Side-chain replacements in a minibinder against an 18 kDa heat shock protein

The target is an 18 kDa heat shock protein from an unclassified bacterium, or possibly one domain of it. The site consists of largely hydrophobic strands bordered by loops rich in charged residues. All structures and outcomes here are computed, and none has been tested experimentally.

Target sequence: MNYQSQGLNPTKKSDEIHLEEGLLSVDIYVKDNEIIIVSPIAGASKENIEILLQDDILVIKGERLPPEEIKEAQSQKKECYWGPFSRSIVLPRDADKANIRAFYENGVLMIRIPKTSSSEGAKKIIIE

Starting binder, 63 residues: QPIFPRNLTREEYLILFRRIFERFRRDNPDIPIIVEDLQEEFRRLGLDVSSEEIYDMLAAYLQ

A model of the two together, with the target as the first chain:
């Protein structure tokens, strides 16, 4: 029996035909000077992954596409998720949002977010 | 733990969201917050909130 893993998120509005988005799995690491987010995303090309930042919310969006070879094939078992996915992460206040870097290699997405070491420090007001 | 009414107004949801979100930031100020963890906190209070509703409350709060 096929198992549909579109996720268990009931975000679909009652009157809308919006496609159900899969929830992208992420691992998050916090170091003294940076935050690292890692997500294996097999089946997505770099061009099909978007990373957006708005109001301290980092949004990873994309689509996993199955190989072309199975287009005309008869399905016998479906357990993998193929289709649109996303994940939203609220960054802490000490994240250096201007210097976020993203890397995608061998189907693994890595996002490195520096932390500001002095953003909360006292500011000296210079008397001119 | 008290069970909240299922049909809260938008304003009541925003007040509850602020309380939950500020607790997360207070308890772990340097750690990113996952939207689904916020959903789980609502679920623990007996409220079934969609991720779209969490996004709406986040956008309102962070402005």
């Amino acid at each position: 029996m096929n198992y549909q893993s579109q996720g268990l998120n009931p975000t679909k509005k009652s009157d809308e035909i919006h496609l159900e988005e899969g929830l992208l799995s992420v691992d998050i690491y916090v170091k003294d000077n940076e935050i690292i987010i890692v997500s294996p995303i097999a089946g997505a090309s770099k061009e099909n992954i978007e990373i957006l930042l708005q109001d301290d919310i980092l949004v990873i969006k994309g689509e996993r596409l199955p190989p072309e070879e199975i287009k005309e094939a008869q399905s016998q078992k479906k357990e993998c998720y193929w289709g649109p996915f996303s994940r939203s992460i609220v960054l802490p206040r000490d994240a250096d949002k201007a210097n976020i870097r993203a890397f995608y290699e061998n189907g693994v997405l890595m996002i490195r977010i520096p932390k500001t070491s002095s953003s909360e420090g006292a500011k000296k007001i210079i008397i001119e | 733990q008290p069970i909240f009414p299922r049909n809260l107004t938008r304003e009541e949801y925003l007040i509850l969201f602020r309380r939950i979100f500020e607790r997360f930031r207070r308890d772990n100020p340097d750690i990113p917050i996952i939207v689904e963890d916020l959903q789980e906190e609502f679920r623990r209070l007996g409220l079934d909130v969609s991720s779209e509703e969490i996004y709406d409350m986040l956008a309102a709060y962070l402005q």

Initially, a binder loop lies along a target strand, with a backbone hydrogen bond from Ile33 to target Val90. In the binder's first helix, Phe21 rests on target Val90 and Arg25 forms a salt bridge with target Asp56. Each design modifies the running best binder and is compared with it.

Design 1. Val35, which rests against target Ser88 from the second helix, changes to Ile. Computed binding goes up, and Ile35 is carried forward. It keeps the Ser88 contact while the binder shifts position, so the extra methyl group may favor a better seating.

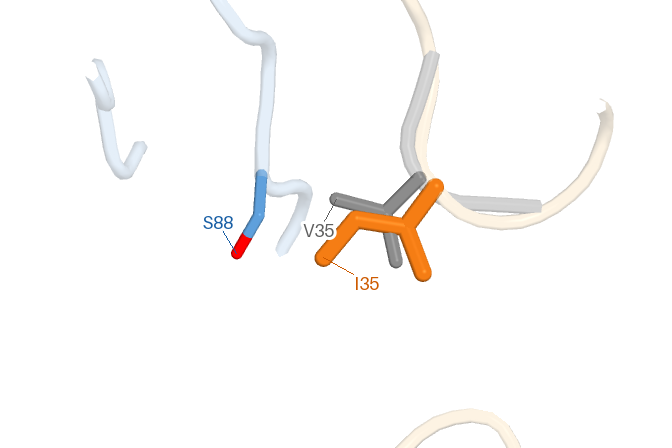
Val35 to Ile beside target Ser88, with the old side chain gray, the new one orange and the target blue. The close-ups each come from a single predicted structure, whose polar contacts are dashed; only those that persist from model to model count as bonds in the text.

Design 2. The loop takes Ile31 to Val and Ile33 to Leu. Ile31 grazes target Pro92, while Ile33 both hydrogen-bonds to and lies against target Val90. Predicted affinity decreases, and neither is kept. The binder shifts and Val31 still grazes Pro92. Leu33 retains the backbone bond but loses the packing, a possible cause that the pair does not isolate.

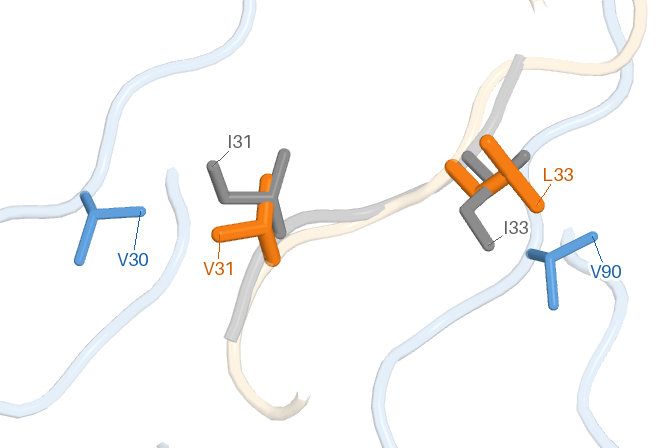
Ile33 to Leu and Ile31 to Val, with target Val30 and Val90.

Design 3. Ile31 to Tyr enlarges the loop residue that grazes target Pro92. Predicted binding is about the same, and Ile31 stays. The tyrosine leans on target Val30, apparently to little net benefit.

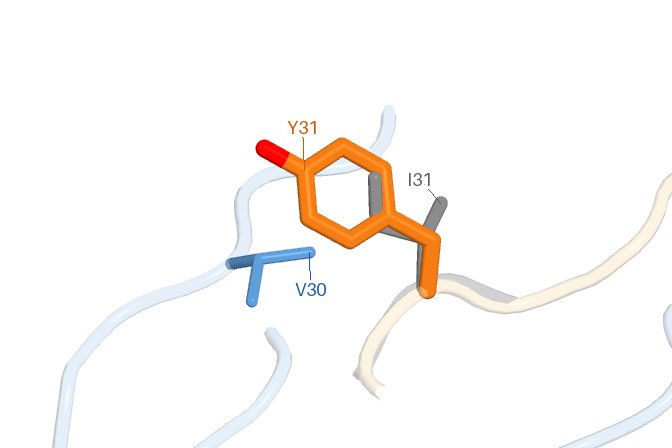
Ile31 to Tyr, with target Val30.

Design 4. Loop residues Asp30 and Ile34 both change to Asn. Asp30 sits near the like-charged target Asp94, and Ile34 contacts target Ile28. The predicted loss is large, and both are dropped. The binder can no longer be placed reliably, so no new contacts explain the result. Losing a hydrophobic partner for Ile28 may contribute.

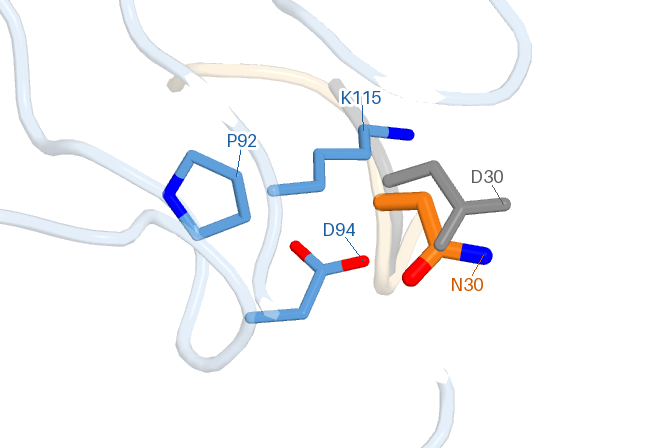
Asp30 to Asn, with target Pro92, Asp94 and Lys115.

Design 5. Pro32 to Tyr accompanies Leu58 to Ile. The loop proline nestles among target Ile28, Ile35 and Pro92, while Leu58, in the third helix, meets target Ile57 and Val90. Computed binding goes down sharply, and neither is kept. The binding geometry becomes uncertain. Tyrosine may be too bulky for the proline's niche, although Ile58 could share the blame.

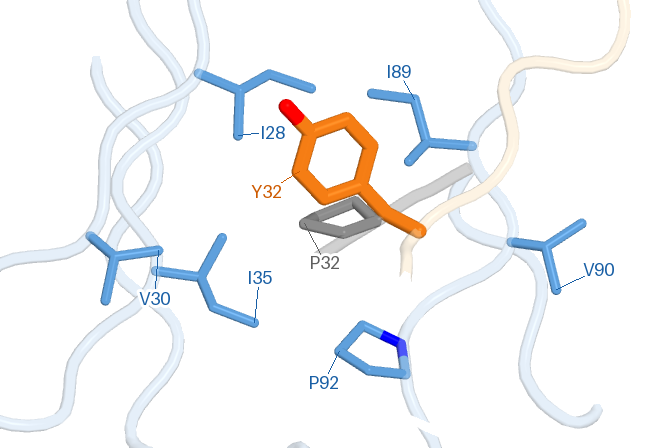
Pro32 to Tyr, with target residues including Ile28, Ile35 and Pro92.

Design 6. Asp30, near target Asp94, changes to Val, and Leu62, touching target Ile57 from the third helix, changes to Ala. The design comes out far behind in the prediction and is discarded. Val30 makes only glancing contacts, and Ala62 meets target Asp55 instead of Ile57. Lost hydrophobic coverage plausibly outweighs both the relief of charge repulsion and a regained hydrogen bond from binder Arg25 to the backbone of target Leu91.

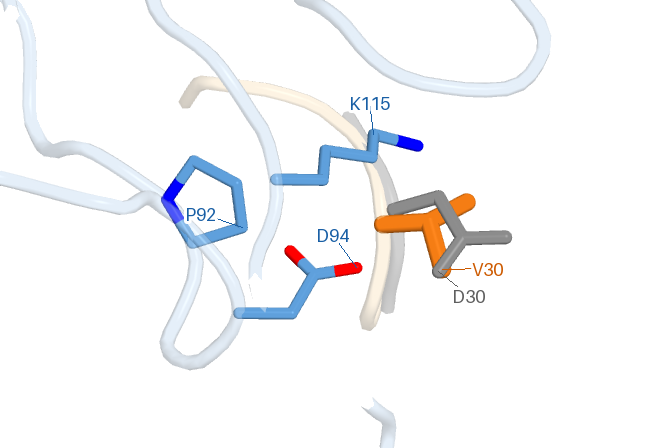
Asp30 to Val, with target Pro92, Asp94 and Lys115.

Design 7. Asp30 to Gly and Leu62 to Phe alter the same neighbors of target Asp94 and Ile57. Predicted affinity increases, and both are carried forward. The Gly30 backbone hydrogen-bonds to target Lys115, and Phe62 spreads across target Asp55, Asp56, Ile57 and Val90. As the binder shifts, its Arg25 regains the bond to target Leu91 and its Tyr55 stops packing against target Ser88. Reduced repulsion and broader aromatic coverage may both help.

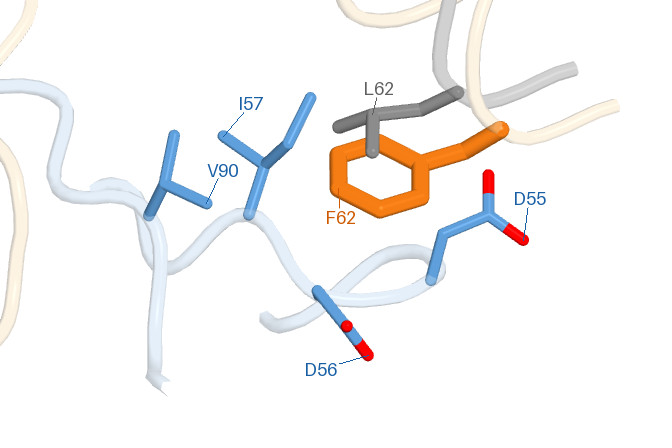
Leu62 to Phe, with target Asp55, Asp56, Ile57 and Val90.

Design 8. The third helix takes Ala59 to Val and Phe62 to Gln. Ala59 brushes target Ile57, and Phe62 covers the patch just described. This design is predicted to bind more weakly and is set aside. Val59 lightly touches target Gln54 and Ile57, while Gln62 keeps target Asp55 and Ile57 but loses Asp56 and Val90. A polar amide probably covers this surface less well than a ring.

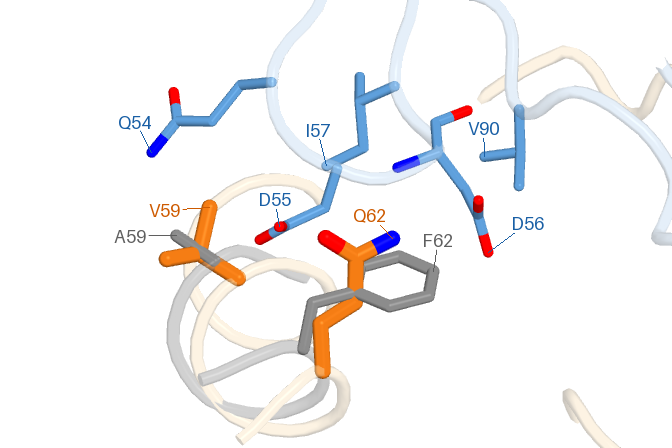
Phe62 to Gln and Ala59 to Val, with target Gln54, Asp55, Asp56, Ile57 and Val90.

Design 9. Ala59, at the edge of target Ile57, again changes to Val, now with Phe17 to Leu at a first-helix position lacking steady target contact. The result is a predicted gain, and both join the running best. The contacts do not explain it: Leu17 stays off the interface and Val59 only brushes it, while binder Ile35 loses a backbone bond to target Ser88 and binder Leu58 loosens from target Val90.

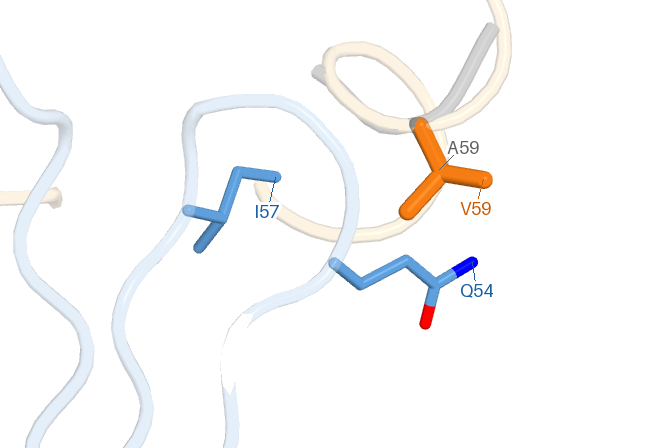
Ala59 to Val, with target Gln54 and Ile57 and the old binder superimposed on the new pose.

Design 10. Tyr13 to Ile is paired with Glu36 to Ala. Tyr13, in the first helix, has no persistent target contact. Glu36, in the second, lies against target Leu23 and forms a salt bridge with target Arg87. Predicted affinity decreases greatly, and both are dropped. Ile13 remains uninvolved, and Ala36 merely skims target Glu21 and Arg87. The shifted binder regains contacts with target Ile28 and Ser88, which seem unable to offset the lost bridge and packing.

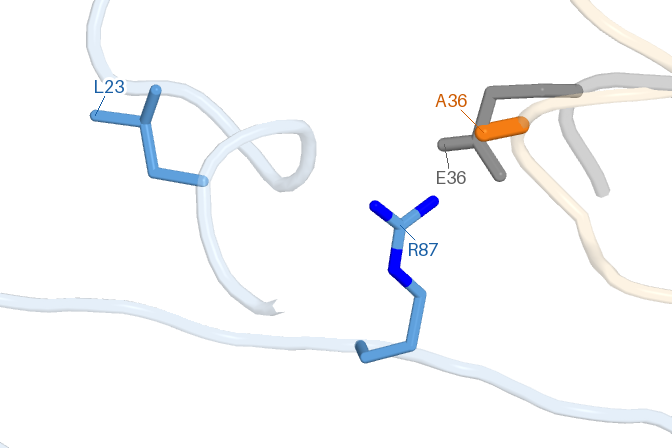
Glu36 to Ala, with target Leu23 and Arg87.

Design 11. Loop residue Ile33, backbone-bonded to target Val90, changes to Met. Computed binding holds roughly steady, so Ile33 stays. The bond persists, presumably because it needs no particular side chain, and binder Ile35 recovers its backbone bond to target Ser88.

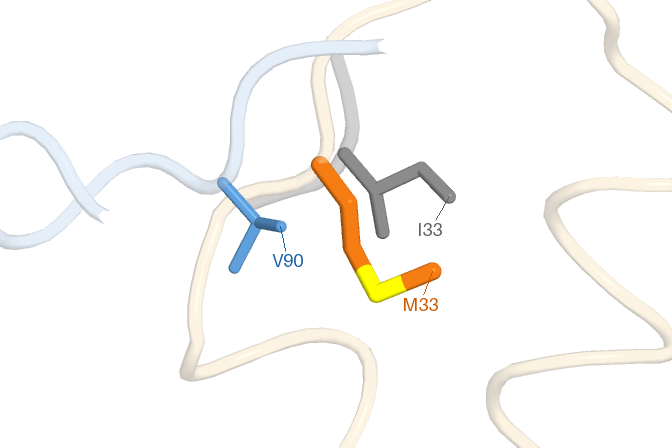
Ile33 to Met, with target Val90.

Design 12. Glu36, the partner of target Leu23 and Arg87, changes to Gln, and Leu58, now only grazing target Ile57 and Val90, changes to Phe. A large predicted loss follows, and neither is kept. Gln36 retains Leu23 but offers Arg87 a hydrogen bond in place of the salt bridge. Phe58 settles on Ile57 and Val90, while binder Phe62 loses both, along with target Asp56. Charge removal or competition between the rings could be responsible, despite a new salt bridge from binder Glu22 to target Arg93.

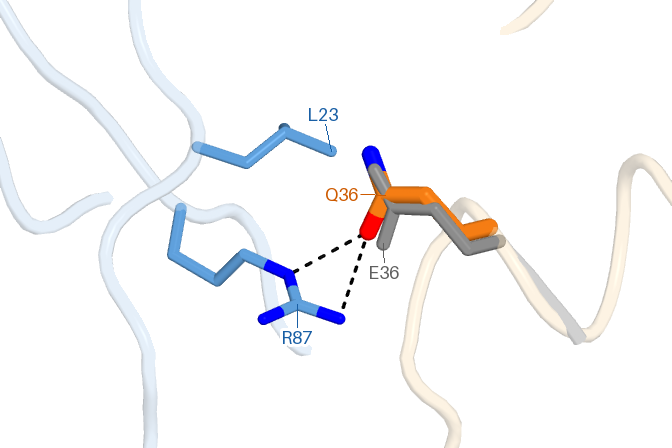
Glu36 to Gln, with target Leu23 and Arg87.

Design 13. Ile34 to Thr comes with Leu58 to Val. Ile34 now lightly touches target Ile28 and Arg87 through Ile89, and Leu58 skims target Ile57 and Val90. The design comes out about level in the prediction and is not adopted. Thr34 rests on Arg87 and Val58 on Ile57. Binder Tyr55 moves from Ile57 to target Ser88, to which binder Ile35 bonds again. These exchanges may cancel.

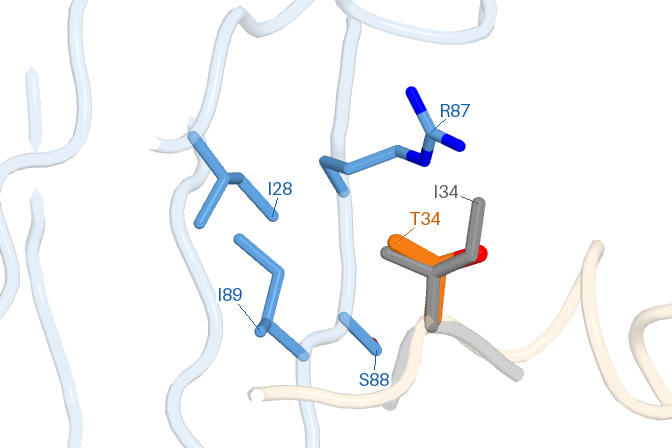
Ile34 to Thr, with target Ile28, Arg87, Ser88 and Ile89.

Design 14. Glu36, which engages target Leu23 and Arg87, changes to Met on its own. Computed binding goes down steeply, and Glu36 stays. The binder shifts, and Met36 exchanges both partners for target Gly22. Added contacts with target Ile28 and Glu21 do not compensate. Together with designs 10 and 12, this points to the negative charge as the important feature.

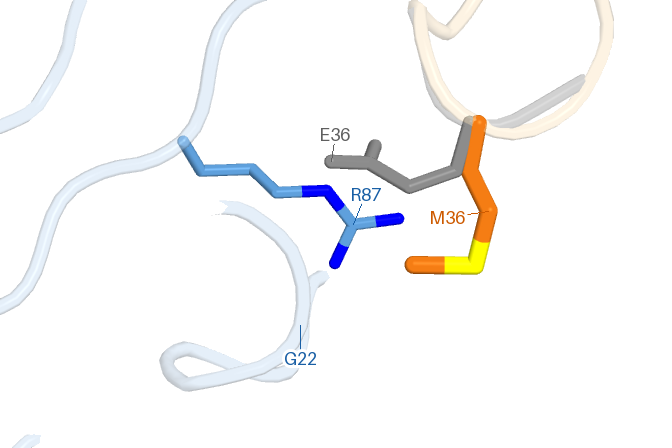
Glu36 to Met, with target Gly22 and Arg87 and the old binder superimposed on the new pose.

Design 15. The third helix takes Glu53 to Leu and Tyr55 to Phe. Glu53 has no lasting target contact, and Tyr55 leans on target Ile57. Predicted affinity is essentially unchanged, and neither is retained. Leu53 stays off the interface, Phe55 reaches target Val59 as well as Ile57, and binder Leu58 closes on Ile57. The tyrosine hydroxyl appears dispensable.

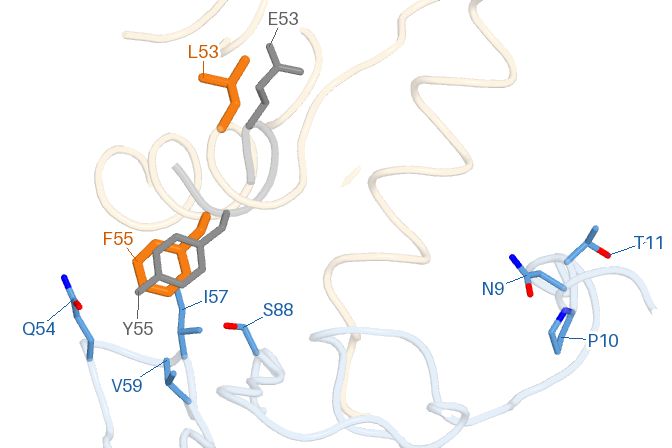
Tyr55 to Phe and Glu53 to Leu, with target residues including Ile57, Val59 and Ser88.

Design 16. Asn7 to Lys alters a loop residue without steady target contact, and Ile33 to Val alters the backbone partner of target Val90. There is no clear predicted change, and the running best stands. Lys7 finds no stable partner, and binder Ile34 returns to target Ile28. Val33 preserves the backbone bond, which probably explains the tolerance.

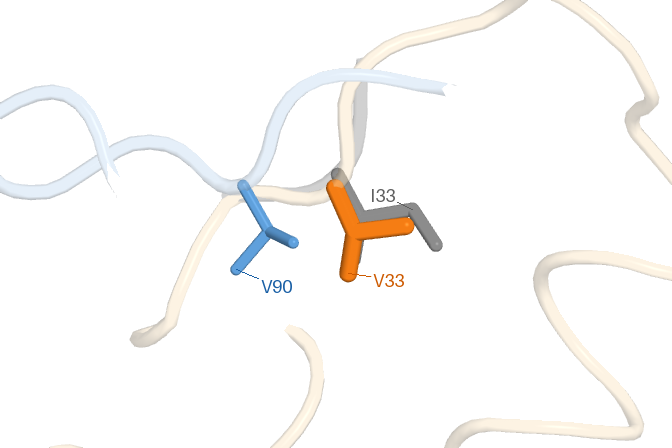
Ile33 to Val, with target Val90.

The overall best is design 9, which carries Phe17 to Leu, Asp30 to Gly, Val35 to Ile, Ala59 to Val and Leu62 to Phe. Its interface is modelled with confidence, and it is predicted to bind far more tightly than the starting binder.

Final binder: QPIFPRNLTREEYLILLRRIFERFRRDNPGIPIIIEDLQEEFRRLGLDVSSEEIYDMLVAYFQ

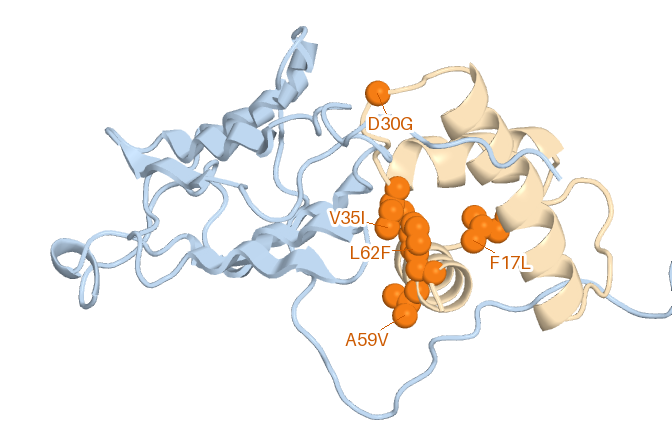
The final complex, with the target pale blue, the binder pale orange and side chains that differ from the start as orange spheres.

The predictions favor a binder with glutamate at position 36, facing target Arg87, and a large hydrophobic residue such as Phe at 62, over target Ile57 and Val90. Ile is preferred to Val at 35. Binder Phe21, Arg25, Pro32 and the backbone of residue 33 also carry the interface, although the first two are never varied. Position 33 accepts Ile, Met or Val, and 55 accepts Tyr or Phe. Binder Gly30, Leu17 and Val59 accompany predicted gains, without separate evidence for any of them. The predictions argue most clearly against removing the charge at 36 and, from paired replacements only, against small or polar residues at 62, Tyr at 32, Phe at 58 beside Phe62, and Asn at both 30 and 34.